The surface covered by this nanobody lay on a bacterial 4a-hydroxytetrahydrobiopterin dehydratase. It took in the C-terminal helix and chain end, part of a helix near the N-terminus, and neighbouring loop and strand residues.

Target sequence: MPNRLTEAQIHQHMRNLPGWTTDGQSLFYVQTFEDFVDAIAFVNQLIEPAEELGHHPDITIQYNRVSLQLTTHDAQGLTHLDFQLAHKILQL

Starting nanobody: QVQLQESGGGLVQAGGSLRLSCVASGRTVADYLMVWFRQAPGKERKFVAAIGRTNKLYAESVKGRFTISRDNAKNTVHLQMNSLKPEDTAVYYCHSTDDTGEDDYWGKGTQVTVSS

This is the structural model for those sequences.
């Protein structure tokens, strides 16, 4: 069972996670692309890191705008898996 | 040992342009997340721009004005800053971390001052 992070641990992880925001329960990321083709290409790049970790974001696509939300349902909050995936996404 | 060295700062009038560079050693800029942060006096350090393998991300306050790029042959990341405003005045820091977010490497910073 992945361990739910404390508020202090979340604060520390957020320092090195530019572009992501949090409410303490989920991580949120929004990026607007030049067009729909670029937005879908970005979404397709999410497949490999999500499958490797066995951890997947909620994905919303509104034309050229992609919104991601990460949380660990079994922990009812944020875990290291959420931050691992968020960092891998930043490296795309 | 990872080292990051920024350059290209200076004094510029509002509306002007500057190009910052960050030369890395001990780490290949193409393989790691590279980030520009800035810190105004008395304020917290704030995110400016990031570059991954292909994706680029910008703080809302700089979109359309700043461009991050990478020269892999010189192991260097650049920040092109156009249409500069007095509120862009800050020390600009180059930052690198691994995919866990636990390794932190920071440059010493370069001062950018935008006069009105």
């Amino acid at each position: 069972m992945p361990n739910r992070l404390t508020e202090a641990q979340i604060h520390q992880h957020m320092r090195n996670l530019p572009g992501w925001t949090t409410d303490g329960q989920s991580l949120f990321y929004v990026q607007t692309f030049e067009d729909f083709v670029d937005a879908i290409a970005f979404v397709n790049q999410l497949i490999e890191p999500a499958e490797e970790l066995g951890h997947h974001p909620d994905i919303t696509i509104q034309y050229n705008r992609v919104s991601l939300q990460l949380t660990t349902h079994d922990a009812q909050g944020l875990t290291h898996l959420d931050f691992q995936l968020a960092h891998k996404i930043l490296q795309l | 040992q990872v080292q990051l060295q920024e350059s290209g700062g200076g004094l510029v009038q509002a509306g002007g342009s500057l190009r910052l560079s960050c030369v890395a050693s001990g780490r290949t800029v193409a393989d790691y997340l590279m980030v520009w942060f800035r810190q105004a006096p008395g304020k917290e350090r704030k995110f400016v721009a990031a570059i991954g393998r292909t994706n680029k991300l910008y703080a809302e306050s700089v979109k359309g004005r700043f461009t991050i790029s990478r020269d892999n042959a010189k192991n260097t990341v650049h920040l092109q800053m156009n249409s500069l405003k007095p509120e862009d005045t800050a020390v600009y820091y180059c930052h690198s971390t691994d995919d866990t977010g636990e390794d932190d490497y920071w440059g010493k910073g370069t001062q950018v001052t935008v006069s009105s």

Residues are numbered sequentially along each chain, without an antibody numbering scheme. All structures and outcomes were computed predictions, and none was tested by experiment. Each variant was made from, and compared with, the current lead, initially the starting nanobody.

Per the model, swapping Gly52 to Arg in CDR2 and Gly101 to Arg in CDR3 probably impaired recognition severely. The glycines had only grazed the target, and the variant could not be placed reliably. One or both sites may have lacked room for a long, charged side chain.

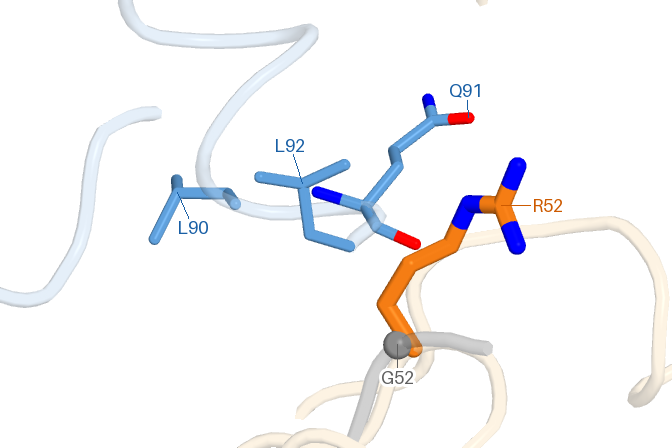
Gly52 to Arg is overlaid on the earlier pose, with the old residue gray, the new one orange, and target Leu90, Gln91 and Leu92 blue. Dashes in these pictures mark polar contacts in a single prediction; a bond that most other predictions lack is treated as absent in the text.

Relative to the current lead, Leu57 to Tyr in CDR2 greatly weakened the predicted association. The ring kept leucine's contact with target Tyr29, reached Leu90 and hydrogen-bonded to the backbone of Ile89 and Leu90. However, binder Asn55 and Lys56 lost their hydrogen bonds to target Gln31, suggesting that the extra bulk displaced its neighbours.

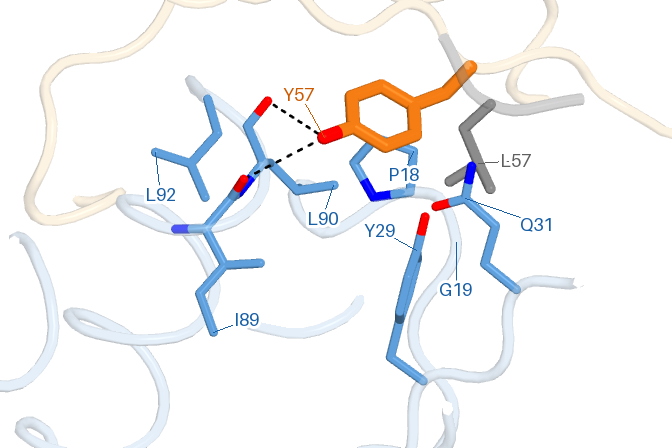
Leu57 to Tyr is shown with target Tyr29, Gln31, Ile89 and Leu90.

In the Asp31 to Asn variant, the modelled interaction was preserved. Either CDR1 residue merely brushed target Gln91, so the charge seemed unimportant. The swap was not kept.

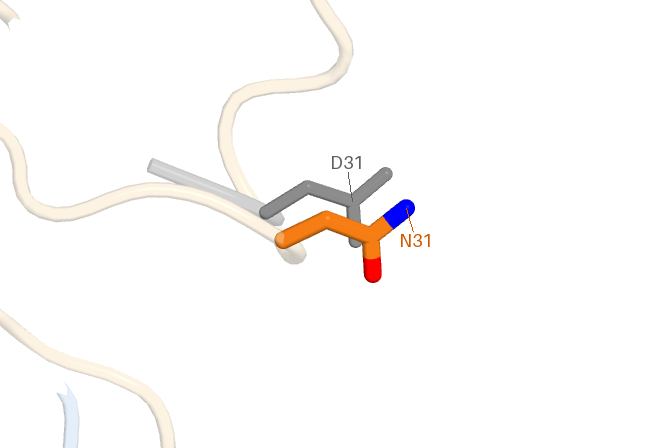
Asp31 to Asn has no target residue close enough to draw.

Leu57 to Val with Asp104 to Met probably impaired recognition, according to the model. Valine still rested against target Tyr29, while methionine in CDR3 replaced a hydrogen bond to target Asn16 with packing. Either swap could have been responsible.

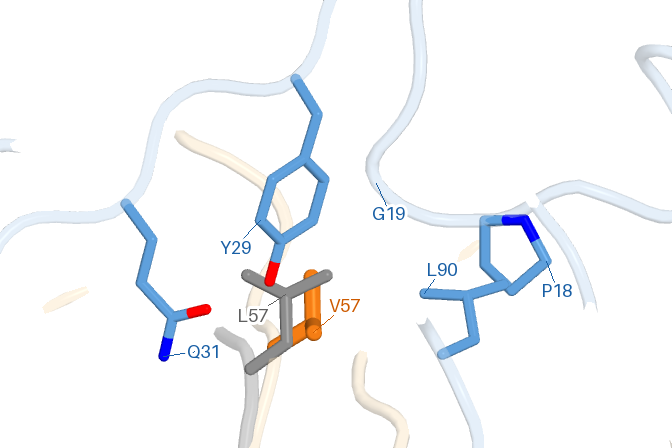
Leu57 to Val is shown with target Pro18 and Tyr29.

Compared with the current lead, Leu33 to Met in CDR1 weakened the computed association. Methionine retained contact with target Leu90 and added packing and a backbone hydrogen bond with Gln91, but binder Val35 lost touch with target Pro18. That loss, or methionine's flexibility, may have outweighed the gains.

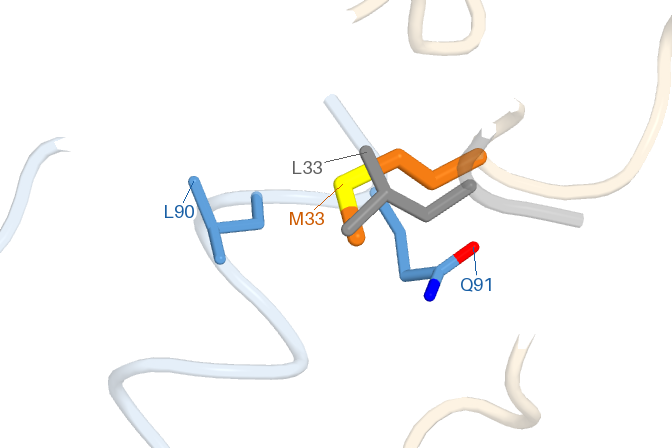
Leu33 to Met appears beside target Leu90 and Gln91.

In the variant combining Leu33 to Phe and Leu57 to Met, the predicted interaction was much weaker. The leucines had lain against target Leu90 and Tyr29, respectively, and no dependable arrangement emerged for their replacements. Hydrophobicity alone was apparently insufficient without a suitable shape.

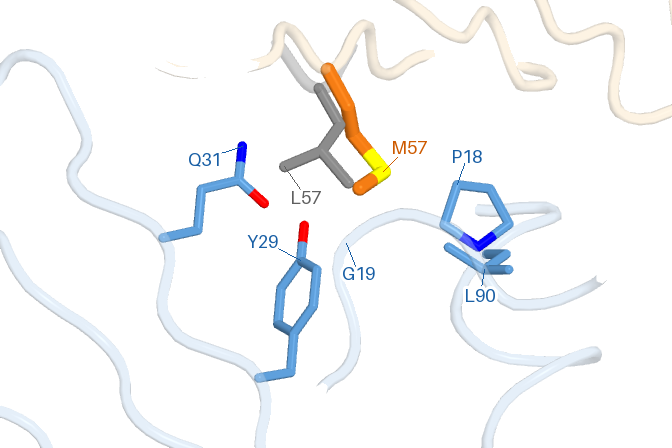
Leu57 to Met appears with target Pro18, Tyr29 and Leu90.

Per the model, Arg53 to Gln with Asn55 to Tyr probably enhanced recognition. Both CDR2 positions kept their backbone hydrogen bonds to the target's chain end. Tyrosine gave up asparagine's bond to target Gln31 but extended its packing from Phe42 to Phe33 and Leu92, a hydrophobic cluster that plausibly suited an aromatic ring. Both swaps were carried forward.

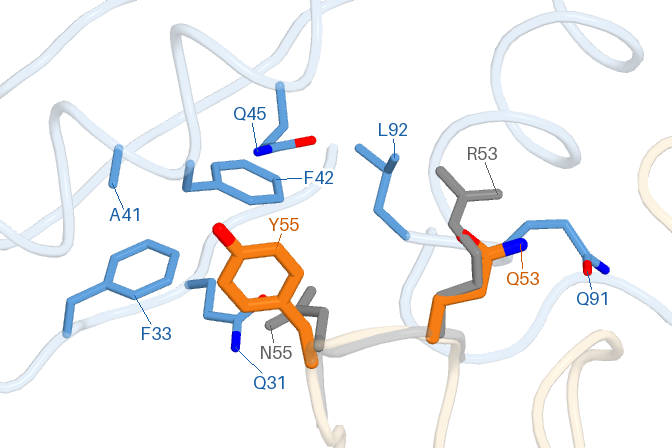
Asn55 to Tyr and Arg53 to Gln are shown with target Phe33, Phe42, Gln91 and Leu92.

Relative to the new lead, Asp99 to Ser with Glu102 to Leu left the predicted association essentially unaltered. In CDR3, serine lost the salt bridge to target Lys88 but still packed against Lys88 and Gln91, while neither residue at position 102 made lasting contact. The salt bridge appeared dispensable, but this variant was set aside.

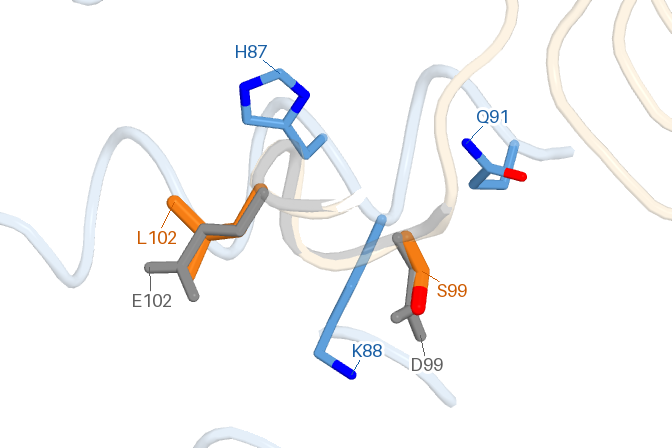
Asp99 to Ser and Glu102 to Leu are shown with target His87, Lys88 and Gln91.

When Asp99 to Ser was paired with Gly101 to Thr, the modelled interaction was strengthened. Position 99 shifted from target Lys88 and Gln91 to His87, while threonine made no persistent contact. Binder Leu33, Gln53 and Leu57 gained packing against target Gln91, Leu92 and Pro18, respectively, although three backbone hydrogen bonds to Gln91 disappeared. A reshaped CDR3 may have let the nanobody settle differently. Both swaps entered the current lead.

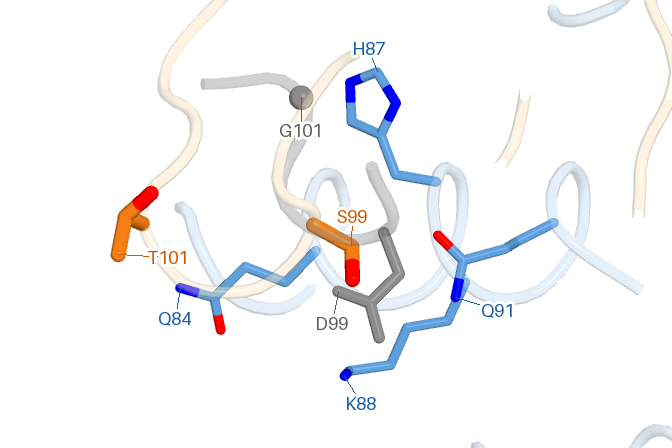
Asp99 to Ser and Gly101 to Thr appear with target Gln84, His87, Lys88 and Gln91.

The model indicated that Thr97 to Asn in CDR3 probably impaired recognition. Asparagine kept the packing against target His87 and added a hydrogen bond to it. Yet binder Thr100 and Glu102 lost bonds to target Gln84 and His13, and binder Gln53 lost packing against target Leu92. The new bond seemingly came at the expense of the wider fit.

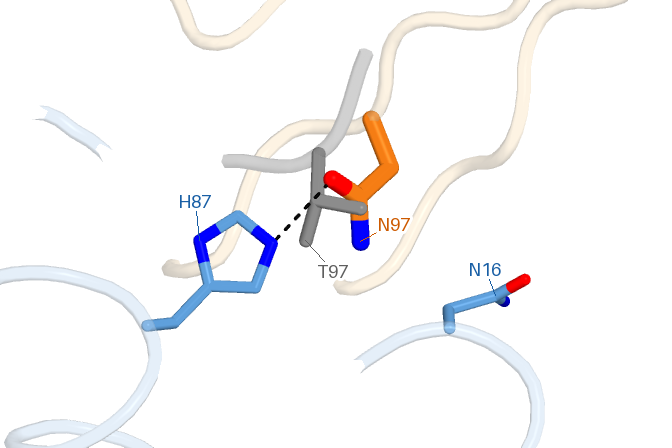
Thr97 to Asn is shown with target Asn16 and His87.

Against the current lead, Asp31 to Glu with Gln53 to Arg weakened the computed association. Position 31 remained peripheral, and arginine kept the backbone bonds but lost glutamine's packing against target Leu92. Binder Tyr55 and Leu57 also parted from target Gln45 and Pro18. These changes pointed toward position 53 without isolating it.

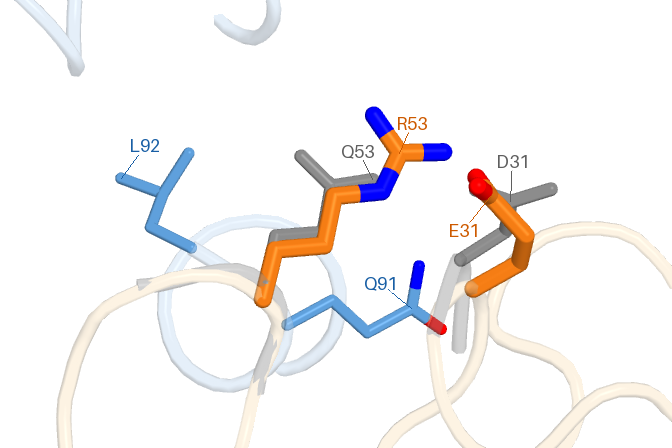
Gln53 to Arg and Asp31 to Glu appear with target Gln91 and Leu92.

In the Glu102 to Leu variant, the predicted interaction was strengthened, and the swap was kept. Glutamate had hydrogen-bonded to target His13 and His80, whereas leucine nestled among His13, His80, Phe83, Gln84 and His87, where ring faces could accommodate a nonpolar side chain. The earlier variant carrying Ser99 and Leu102 had shown no gain and differed only in having Gly101, so Thr101 probably helped to position the leucine.

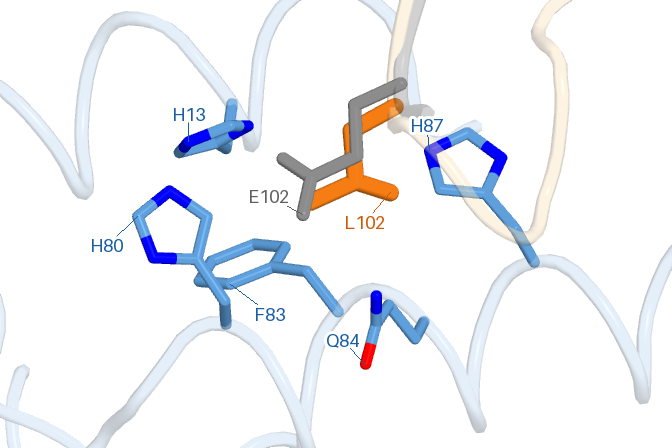
Glu102 to Leu is shown among target His13, His80, Phe83, Gln84 and His87.

Per the model, Val35 to Ile with Tyr55 to Val probably impaired recognition. Isoleucine in CDR1 made fuller contact with target Pro18, but valine kept only the backbone bond to target Leu92. Losing tyrosine's packing against target Phe33, Phe42, Gln45 and Leu92, and its hydrogen bond to Gln45, was the likelier cause.

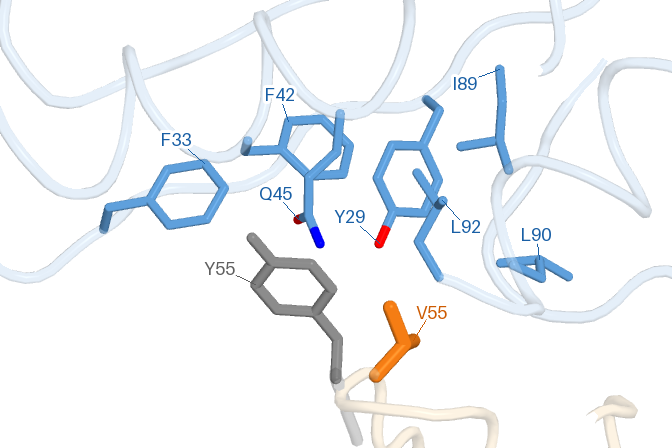
Tyr55 to Val appears with target Phe33, Phe42, Gln45 and Leu92.

Relative to the current lead, Tyr32 to Leu did not appreciably alter the predicted association and was not adopted. Both CDR1 side chains only skimmed target Gln91. Elsewhere, new hydrogen bonds to that residue may have offset one lost to target Lys88.

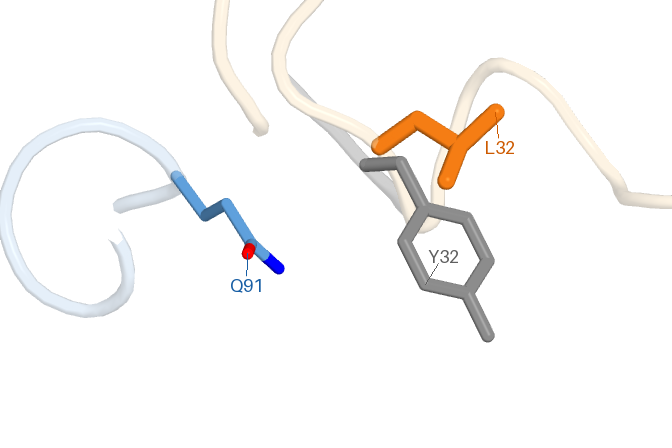
Tyr32 to Leu is shown near target Gln91.

In the variant with Ser99 to His and Leu102 to Ser, the modelled interaction was greatly weakened. Ser99 had lain against target His87 and Lys88, and Leu102 in the adjacent histidine-rich patch. With no trustworthy structure for the variant, crowding at 99 and lost packing at 102 remained conjectures.

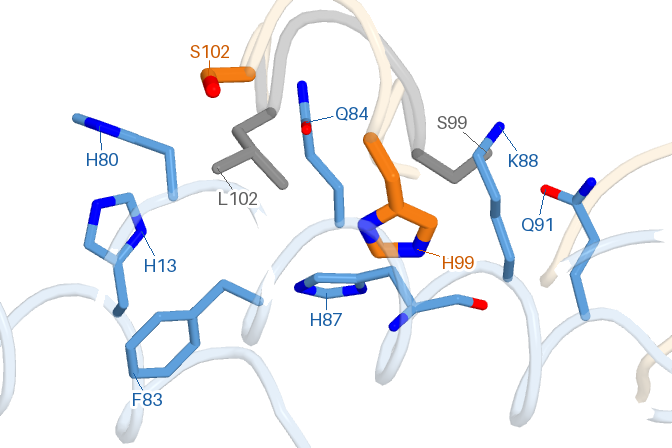
Leu102 to Ser and Ser99 to His are overlaid on the earlier pose near target His13, Phe83, His87 and Lys88.

Tyr32 to His with Leu102 to Glu probably impaired recognition, according to the model. Position 32 stayed marginal, while glutamate regained its bonds to target His13 and His80 but lacked leucine's contacts with Phe83 and His87. This again suggested that packing served the patch better than hydrogen bonding.

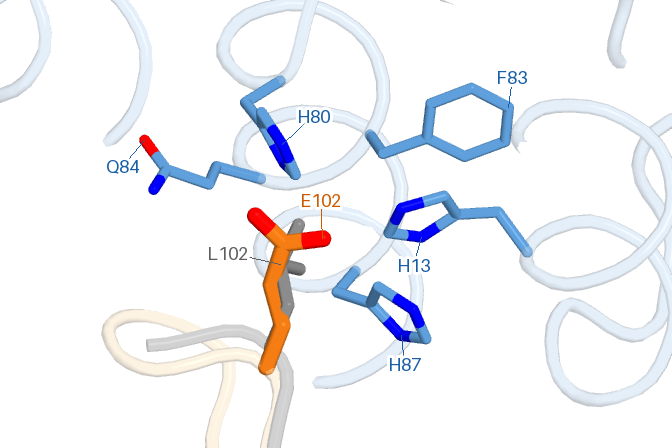
Leu102 to Glu appears among target His13, His80, Phe83 and His87.

Compared with the current lead, Leu33 to Ile with Ser99 to Glu sharply weakened the computed association. Both positions kept their packing partners, and glutamate added a hydrogen bond to target Gln91. Farther away, binder Gln53 lost its backbone bond to target Leu92, and binder Tyr55 left target Phe33 and Phe42. Either swap may have unseated CDR2.

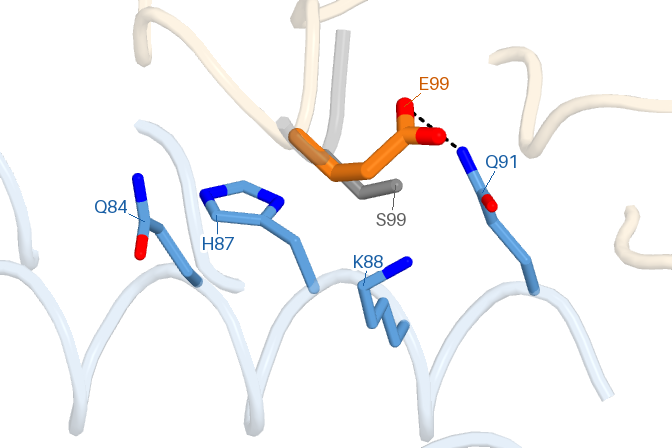
Ser99 to Glu is shown with target His87, Lys88 and Gln91.

In the Asp104 to Leu variant, the predicted interaction was preserved. Leucine touched target Asn16 without aspartate's hydrogen bond, and binder His95 lost contact with the same residue. Neither contact seemed essential, and the current lead stood.

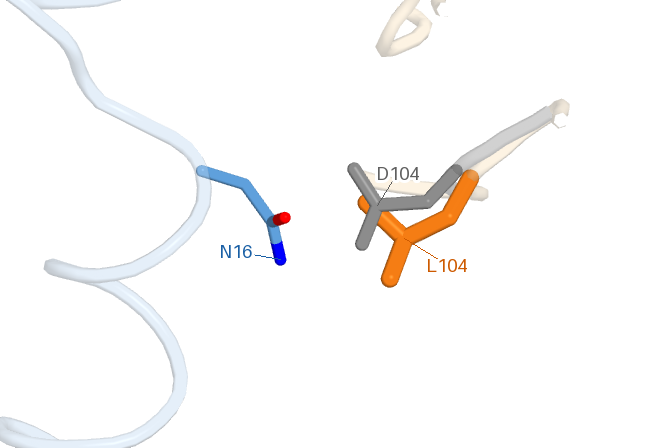
Asp104 to Leu appears beside target Asn16.

Per the model, Tyr55 to Leu with Asp104 to Glu probably impaired recognition. Glutamate kept the hydrogen bond to target Asn16, though not the packing. Leucine held its backbone bond but turned to target Leu90, abandoning Phe33, Phe42 and Gln45. Since position 104 had tolerated a swap, the missing ring was the more plausible explanation.

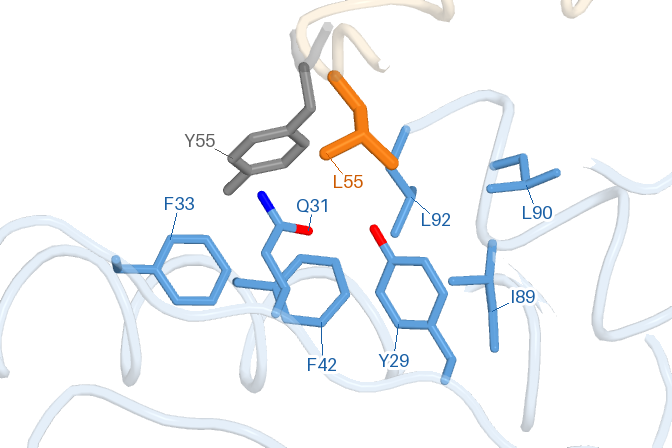
Tyr55 to Leu is shown with target Phe33, Phe42, Leu90 and Leu92.

The best design overall carried Arg53 to Gln, Asn55 to Tyr, Asp99 to Ser, Gly101 to Thr and Glu102 to Leu. Its interface was modelled with confidence, and its predicted binding was far better than that of the starting nanobody.

Final sequence: QVQLQESGGGLVQAGGSLRLSCVASGRTVADYLMVWFRQAPGKERKFVAAIGQTYKLYAESVKGRFTISRDNAKNTVHLQMNSLKPEDTAVYYCHSTDSTTLDDYWGKGTQVTVSS

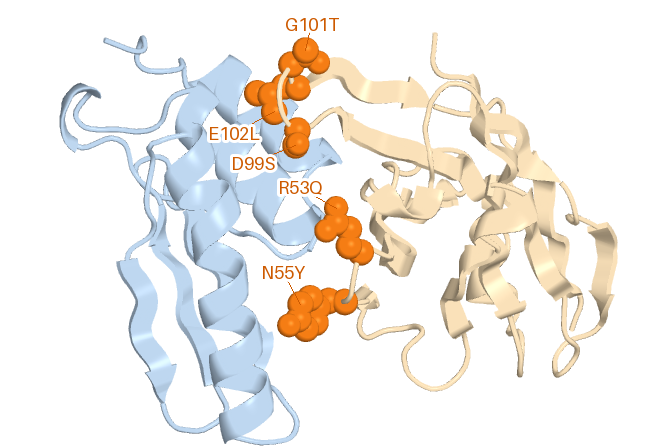
The final complex shows the target in pale blue and the binder in pale orange, with changed side chains as orange spheres.

Taken together, the predictions favored a binder anchored at two sites. In CDR2, positions 53 to 55 paired their backbone with the target's chain end, while glutamine at 53 and an aromatic tyrosine at 55 supplied packing, the latter against target Phe33 and Phe42. In CDR3, a nonpolar leucine at 102 filled the histidine-rich patch around target Phe83, accompanied by a small serine at 99 and threonines at 97 and 101. Leucine remained preferred at binder positions 33 and 57, whereas 31, 32 and 104 each tolerated a swap. The predictions argued against introducing arginines at 52 and 101 together, aliphatic residues at 55, polar residues at 102, and new local hydrogen bonds that cost established contacts elsewhere.